The target is an endonuclease from Opitutae, or possibly a single domain of it. The site combines a helical stretch with neighbouring loops and is rich in arginine and histidine.

Target sequence: MNLFWRVYNLLPFSKPPLAPGLDATSAERGAYGEALAADYCKRTLGYKLITRNWHGSRGELDLICSDKDTLVFIEVRARAEKALVSGYHSIDVNKKAVLHRTCRQYLNQIQHPPKHFRFDIIDVVLSCNKADKVRHYKNIPLFHKHYKARNFERQ

The starting design, an 88-residue minibinder: QIFSSYRKADKKEKKDFKKFLKSKSEDELDKILSKMSVKFLELLIDFLDELIEENEGEGAKADEYADLYDKAYIFYEKKEEEEDEEEQ

Backbone model:
């Protein structure tokens, strides 16, 4: 452990997200990307972070935020720079199906679901396993026109 | 003939629908889904959401309905793309 990390670990109450090493697993890079995306949502976008890593029965939602009165479901992707071409078009249809079902599971738990919600993608661009830039794609198509949750009809 | 929602179906309709799903293989269901309109796929997806909720805690049954949900969504998205291209 070098001197920088010994001094850094003495700092109370505040740690930046740690970049994974070059031999990091896909899961470690994903966790790093999610931490950075959560921070970006709060500090740069001014969103209220509601929850991270929400688990449905057979799916997960990376970030759930509030942008004023709009609920925002966010898929986070840790991407290498060379993978940025047409990035928002690269969501696999099978992944979209799971997200579509899992977002509804979340909405079904809300007593008074919001009138407005959307799906966003945040790409955390990595260079040598360190964050280089963040790309935010708002309002990516996921929900069909009359997409409903259990409690919408009670209102 | 057209489901408005699972909650509005009577007991017999619910029973018949579940029996229908149990009687079909994956290949048979794929064939049926491929012939459904966008509107019917949307209604089916909404109906399956209610069935998944109804079977919460009965893992295997809920998983079967979730699998069909995801299949129906994939056919729905294919048909949405085809309709957009035809209106080009």
């Amino acid at each position: 452990m070098n001197l920088f990390w010994r001094v850094y670990n003495l700092l109370p109450f505040s740690k930046p997200p740690l970049a994974p090493g070059l031999d990091a697993t896909s899961a470690e890079r994903g966790a790093y990307g999610e931490a950075l995306a959560a921070d970006y949502c709060k500090r740069t976008l001014g969103y209220k972070l509601i929850t991270r890593n929400w688990h449905g029965s057979r799916g997960e939602l990376d970030l759930i935020c509030s942008d004023k009165d709009t609920l925002v479901f966010i898929e986070v992707r840790a991407r290498a720079e060379k993978a940025l071409v047409s990035g928002y078009h690269s969501i696999d249809v099978n992944k979209k199906a799971v997200l579509h079902r899992t977002c509804r599971q979340y909405l079904n738990q809300i007593q008074h679901p919001p009138k407005h919600f959307r799906f966003d993608i945040i790409d955390v661009v990595l260079s040598c396993n360190k964050a280089d830039k963040v790309r935010h794609y708002k309002n990516i198509p996921l929900f069909h026109k009359h997409y409903k949750a259990r409690n919408f009809e009670r209102q | 003939q057209i489901f408005s929602s699972y909650r509005k179906a009577d007991k017999k309709e619910k029973k018949d629908f579940k029996k229908f799903l149990k009687s079909k293989s994956e290949d048979e269901l794929d064939k049926i889904l491929s012939k459904m309109s966008v509107k019917f796929l949307e209604l089916l997806i909404d109906f399956l959401d209610e069935l998944i909720e109804e079977n919460e805690g009965e893992g295997a049954k809920a998983d079967e309905y979730a699998d069909l949900y995801d299949k129906a969504y994939i056919f729905y998205e294919k048909k949405e793309e085809e309709e957009d291209e035809e209106e080009q």

The binder's fourth and fifth helices lie against the target's helix from V93 to N108, and reach its loops around R58 and H144. Every structure and binding outcome here comes from computation, not from experiment. Each mutant is built on the working design, the best so far, and is compared with it.

What does G59K+Y69H do? Binder G59 has no steady target partner, while Y69, also in helix 5, hydrogen-bonds to the target's H100 and R104 and rests against H100 and R101.

Prediction: This mutant is expected to be a stronger binder and becomes the working design. H69 keeps the H100 and R101 contacts without the bond to R104, and K59 makes no lasting contact. The smaller ring may fit better, but neither change can be credited alone.

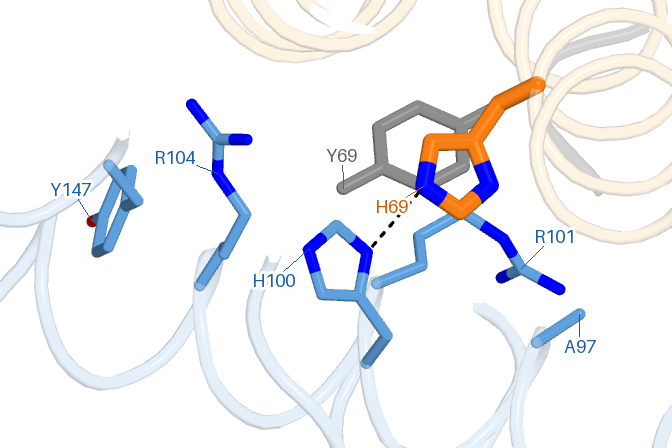
Y69H beside target H100, R101 and R104, with the old side chain gray, the new one orange and target residues blue. Throughout, dashed lines are the polar contacts of just the one model drawn; the text counts only contacts that most of the models share.

Binder E77, in helix 5, touches target V93 and forms a salt bridge with K96. How does E77V fare?

Prediction: Expected binding stays about the same. Valine keeps V93 and loses the bridge, while binder R7 comes up against the like-charged target R150. The bridge appears dispensable.

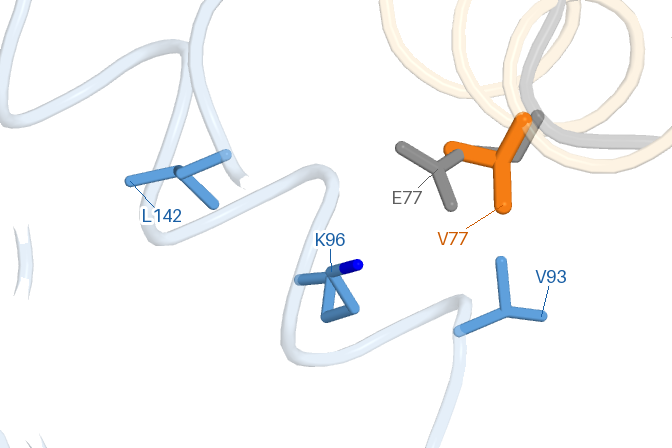
E77V with target V93, K96 and L142.

What about E53M, where the helix 4 glutamate leans on target N108?

Prediction: Little change in binding is expected. Methionine reaches both N108 and R150 on the target, suggesting that this position does not need a charge.

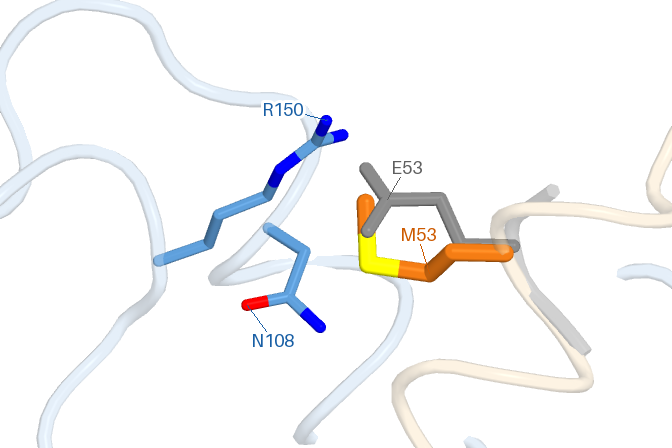
E53M near target N108 and R150.

Binder I45, in helix 4, grazes target H100 and R104; D70, in helix 5, touches target A97 and forms a salt bridge with R101. What follows from I45K+D70N?

Prediction: The pair is predicted to impair binding greatly. The binder cannot be placed reliably, so its new contacts are unknown. Removing an acid and adding a base may be a poor match for this arginine-rich surface.

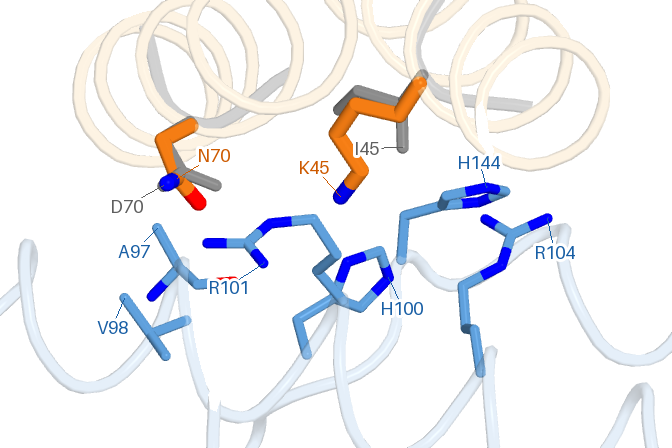
I45K+D70N, overlaid on the working design's pose, near target A97, H100, R101 and R104.

Does D49N matter, given that this helix 4 aspartate forms a salt bridge with target R104 and a hydrogen bond with N108?

Prediction: Modelled binding is essentially unchanged. Asparagine stays against R104 but loses both bonds, and binder R7 approaches target R150. Binder D46 also pairs with R104, which may cushion the loss.

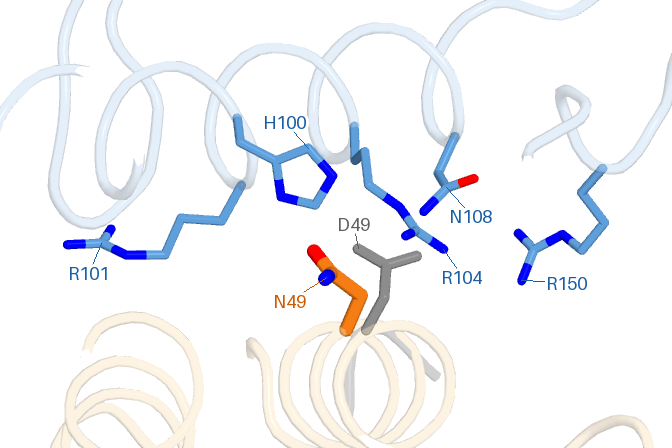
D49N beside target R104 and N108.

How does D49E+A66F perform, lengthening that same acid while enlarging a helix 5 alanine that sits against target R101?

Prediction: A much weaker binder is expected. E49 keeps the R104 bridge but loses N108. F66 meets target S57, R58 and R101, and binder D63 no longer nestles against R58. Crowding by the ring is plausible, though this mutant cannot separate the changes.

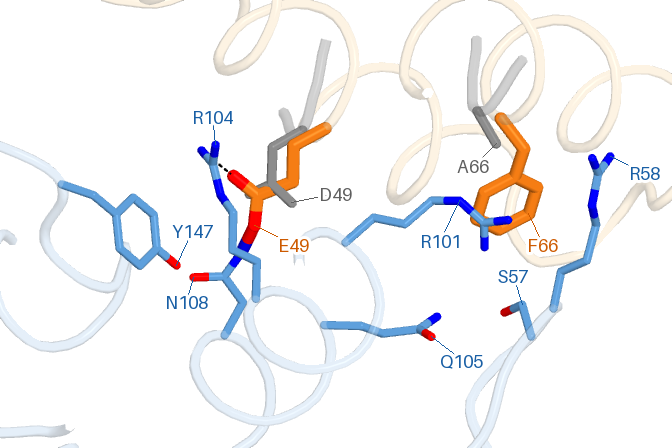
D49E+A66F among target S57, R58, R101, R104 and N108.

What happens with I45R, replacing the isoleucine that skims target H100 and R104?

Prediction: This is expected to be a comparable binder. Arginine touches target H100 and hydrogen-bonds to H144, but lies near the positive R104. Binder E42 trades target H144 and H146 for R104 and Y147, binder H69 gains a bond to R104, and binder D46 loses its bond to H144. The gains and losses may cancel.

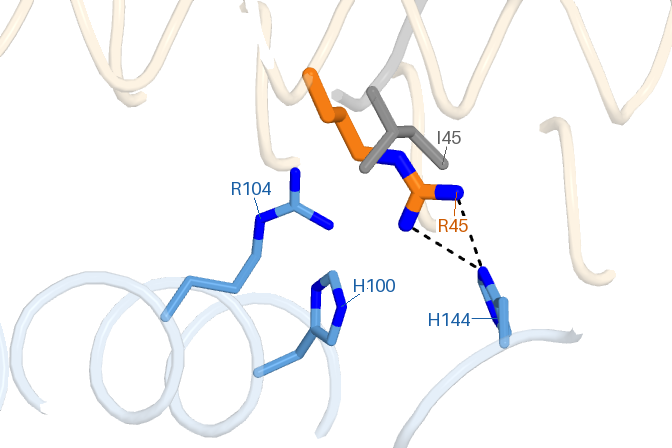
I45R with target H100, R104 and H144.

Binder E80, late in helix 5, forms a salt bridge with target K145. What does E80Q do?

Prediction: Computed binding holds level. Glutamine finds no steady partner, so this peripheral bridge probably contributes little.

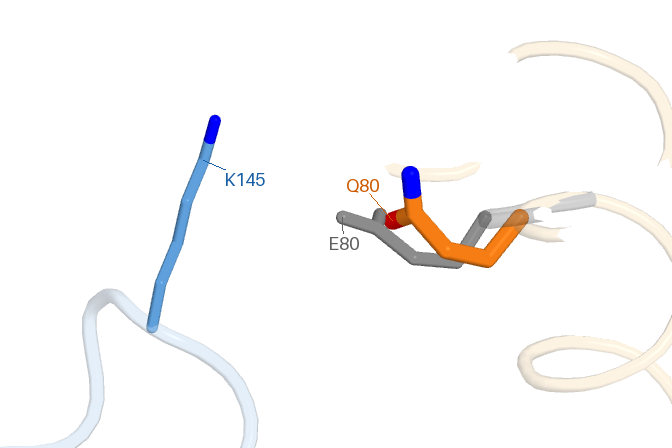
E80Q and target K145.

And S4E+E77V, changing a helix 1 serine with no regular target contact and the glutamate that meets target V93 and K96?

Prediction: No real shift in binding is predicted. E4 stays unengaged and V77 holds only V93, again suggesting that the K96 bridge is optional.

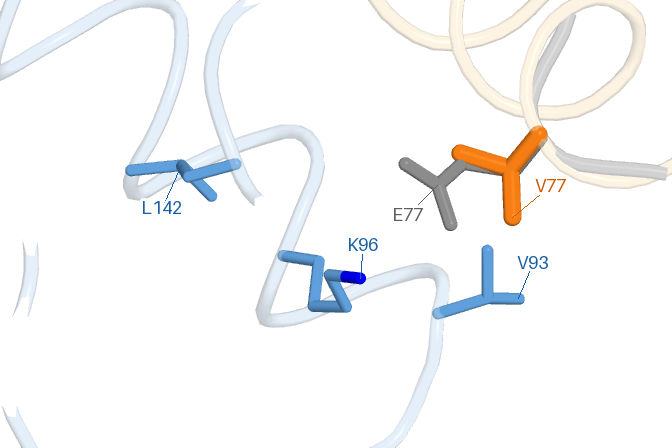
The E77V change beside target V93, K96 and L142.

What comes of Y6K, at a helix 1 tyrosine that only brushes target R150?

Prediction: The mutant is expected to bind about as well. Lysine has no lasting target contact, and the ring's glancing touch apparently adds little.

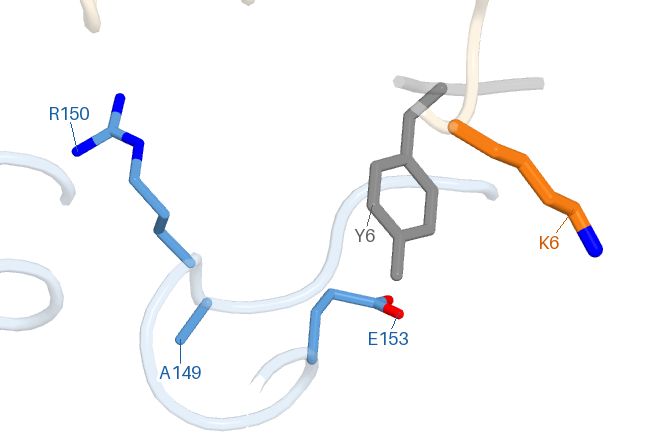
Y6K near target A149, R150 and E153.

Binder D49 bonds to target R104 and N108, while binder H69 bonds to target H100 and lies against H100 and R101. How does D49Y+H69Q compare?

Prediction: These changes are predicted to impair binding severely. Y49 spreads over target R104, Q105 and N108 without the former bonds. Q69 loses H100 and only grazes R101, while binder A66 picks up target R58. Since D49N sheds the same bonds harmlessly, the likelier causes are tyrosine's bulk, the missing histidine, or both.

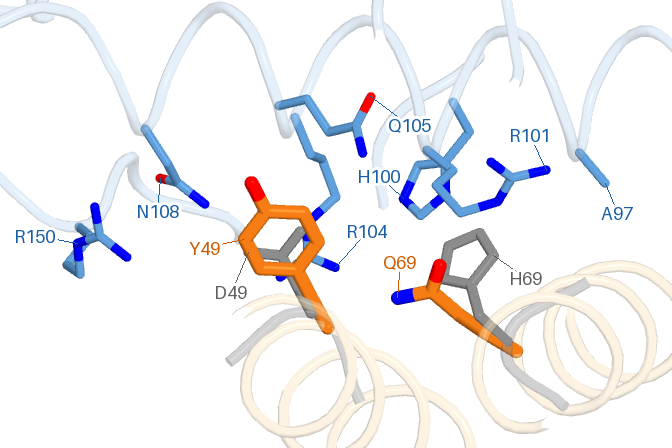
D49Y+H69Q among target H100, R101, R104, Q105 and N108.

What about D63Q+I74L in helix 5? D63 lies against target R58, with a salt bridge and a backbone hydrogen bond, and I74 covers target V93 and N94.

Prediction: This is expected to be a far weaker binder. No trustworthy bound arrangement emerges. Losing the charge beside R58 could be responsible, as could the altered branching at position 74.

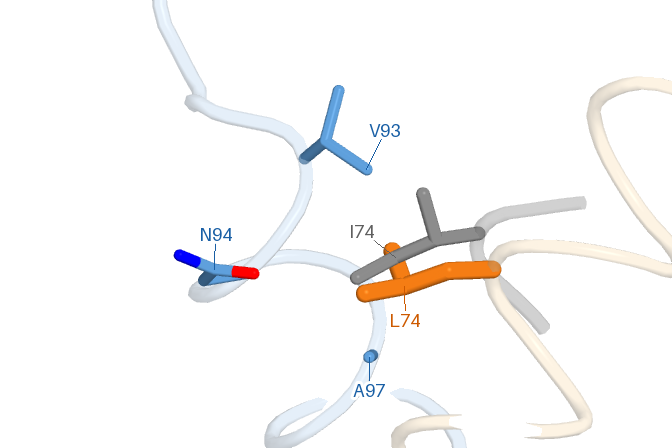
The I74L change with target V93, N94 and A97.

What does I74T do at that same contact with target V93 and N94?

Prediction: The change is predicted to impair binding. Threonine retains V93 but loses N94, probably because a smaller, more polar side chain covers this patch less well.

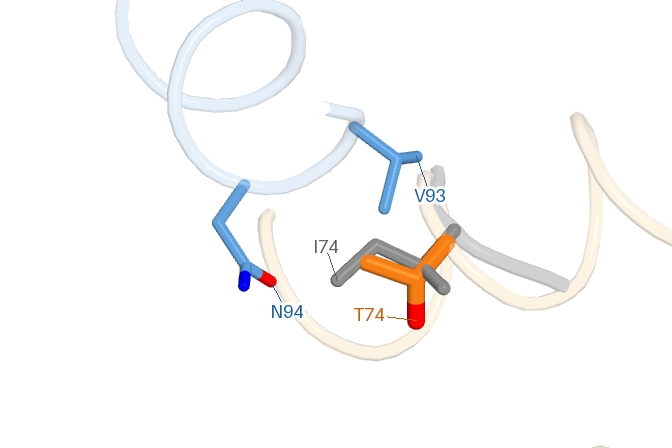
I74T beside target V93 and N94.

Binder L29 sits in helix 3 and has no steady contact with the target. How does L29Q fare?

Prediction: It is predicted to improve binding, and joins G59K+Y69H in the working design. Glutamine makes no steady target contact either, so the contacts do not explain the gain.

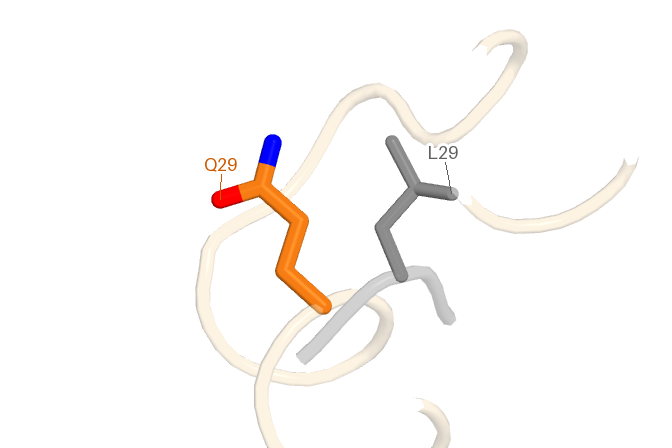
L29Q, with no target residue close enough to draw.

What is the effect of A66W, at the alanine that now touches both R58 and R101 of the target?

Prediction: The result is expected to be a much weaker binder. Tryptophan adds target Q105, but binder D63 loses its close fit against R58 and binder I74 slips off target N94. Bulk here seems to pry neighbouring contacts apart, which would also fit the A66F mutant.

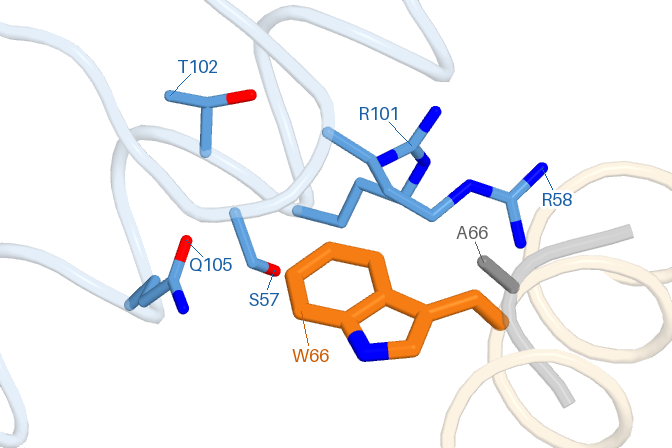
A66W among target R58, R101 and Q105.

Binder E53 now rests against target R150 in a salt bridge. Does E53D make a difference?

Prediction: Expected binding is much the same. Aspartate keeps the bridge and adds a hydrogen bond to target N108, apparently of little net value.

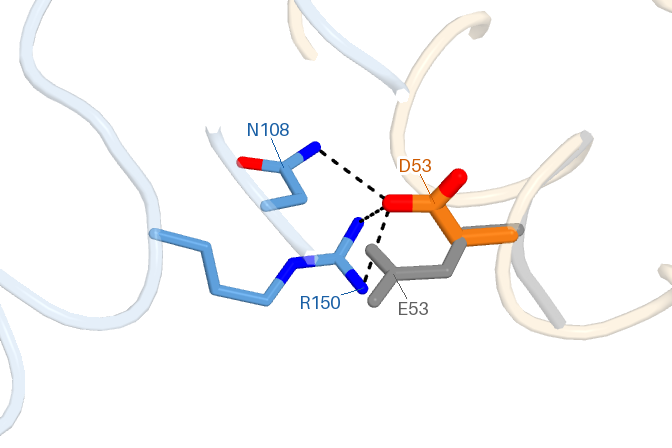
E53D with target N108 and R150.

How does A66S sit in the alanine's place against target R58 and R101?

Prediction: A similar binder is expected. Serine preserves both contacts, supporting the idea that size matters more than polarity here.

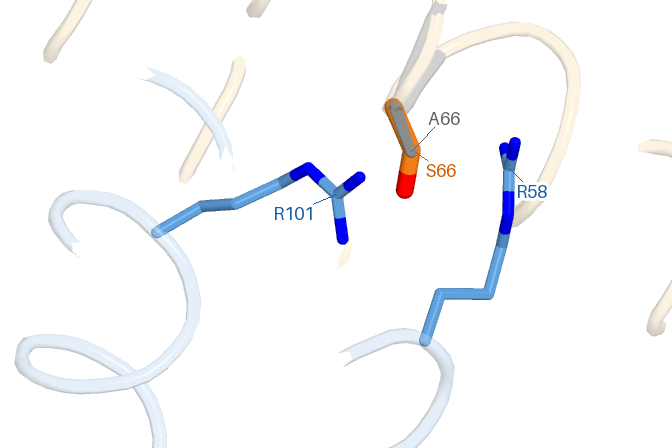
A66S beside target R58 and R101.

What if E53R reverses the charge of the glutamate paired with target R150?

Prediction: Modelled binding hardly moves. Arginine touches target N108 and R150 despite the like charge, perhaps because water screens charges at the edge of the interface.

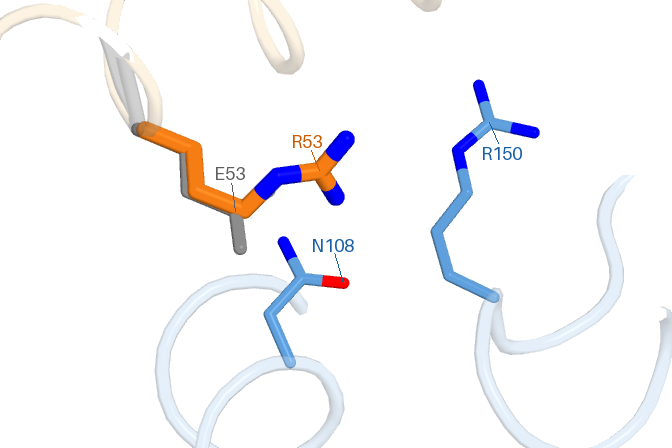
E53R near target N108 and R150.

The best design overall carries L29Q+G59K+Y69H. It has a confidently modelled interface and is expected to be a stronger binder than the start.

Final sequence: QIFSSYRKADKKEKKDFKKFLKSKSEDEQDKILSKMSVKFLELLIDFLDELIEENEGEKAKADEYADLHDKAYIFYEKKEEEEDEEEQ

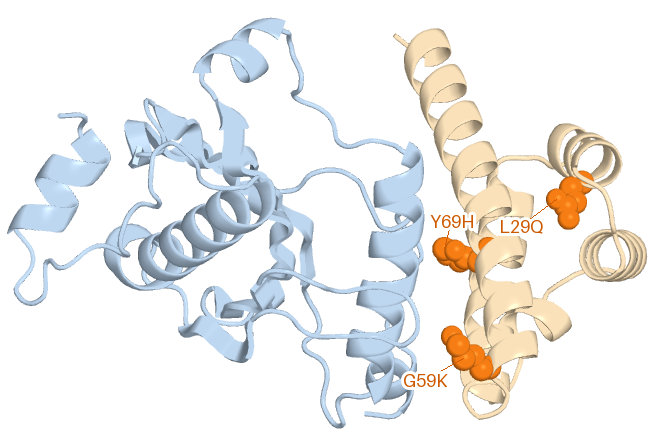
The final complex, with the target pale blue, the binder pale orange and the side chains of L29Q+G59K+Y69H as orange spheres.

The predictions favor a pair of helices that present acids to this target's arginines: binder D63 and D67 to R58, D70 to R101, and D46 and D49 to R104. Mutants that neutralize D63 or D70 fare very badly, although each carries another change. The charges at binder positions 49, 53, 77 and 80 look individually optional.

Along binder helix 5, the predictions favor a small residue at 66, either alanine or serine, and the hydrophobic isoleucine at 74. Histidine at 69 appears to suit target H100, though it is never changed alone. Binder Y73 lies against target K96, A97 and H100, and binder E42 and Y76 meet target H144, but these positions go untested. Away from the interface, glutamine is preferred to leucine at 29. The things to avoid are a large ring at 66 and threonine at 74, along with the combinations I45K+D70N, D49Y+H69Q and D63Q+I74L.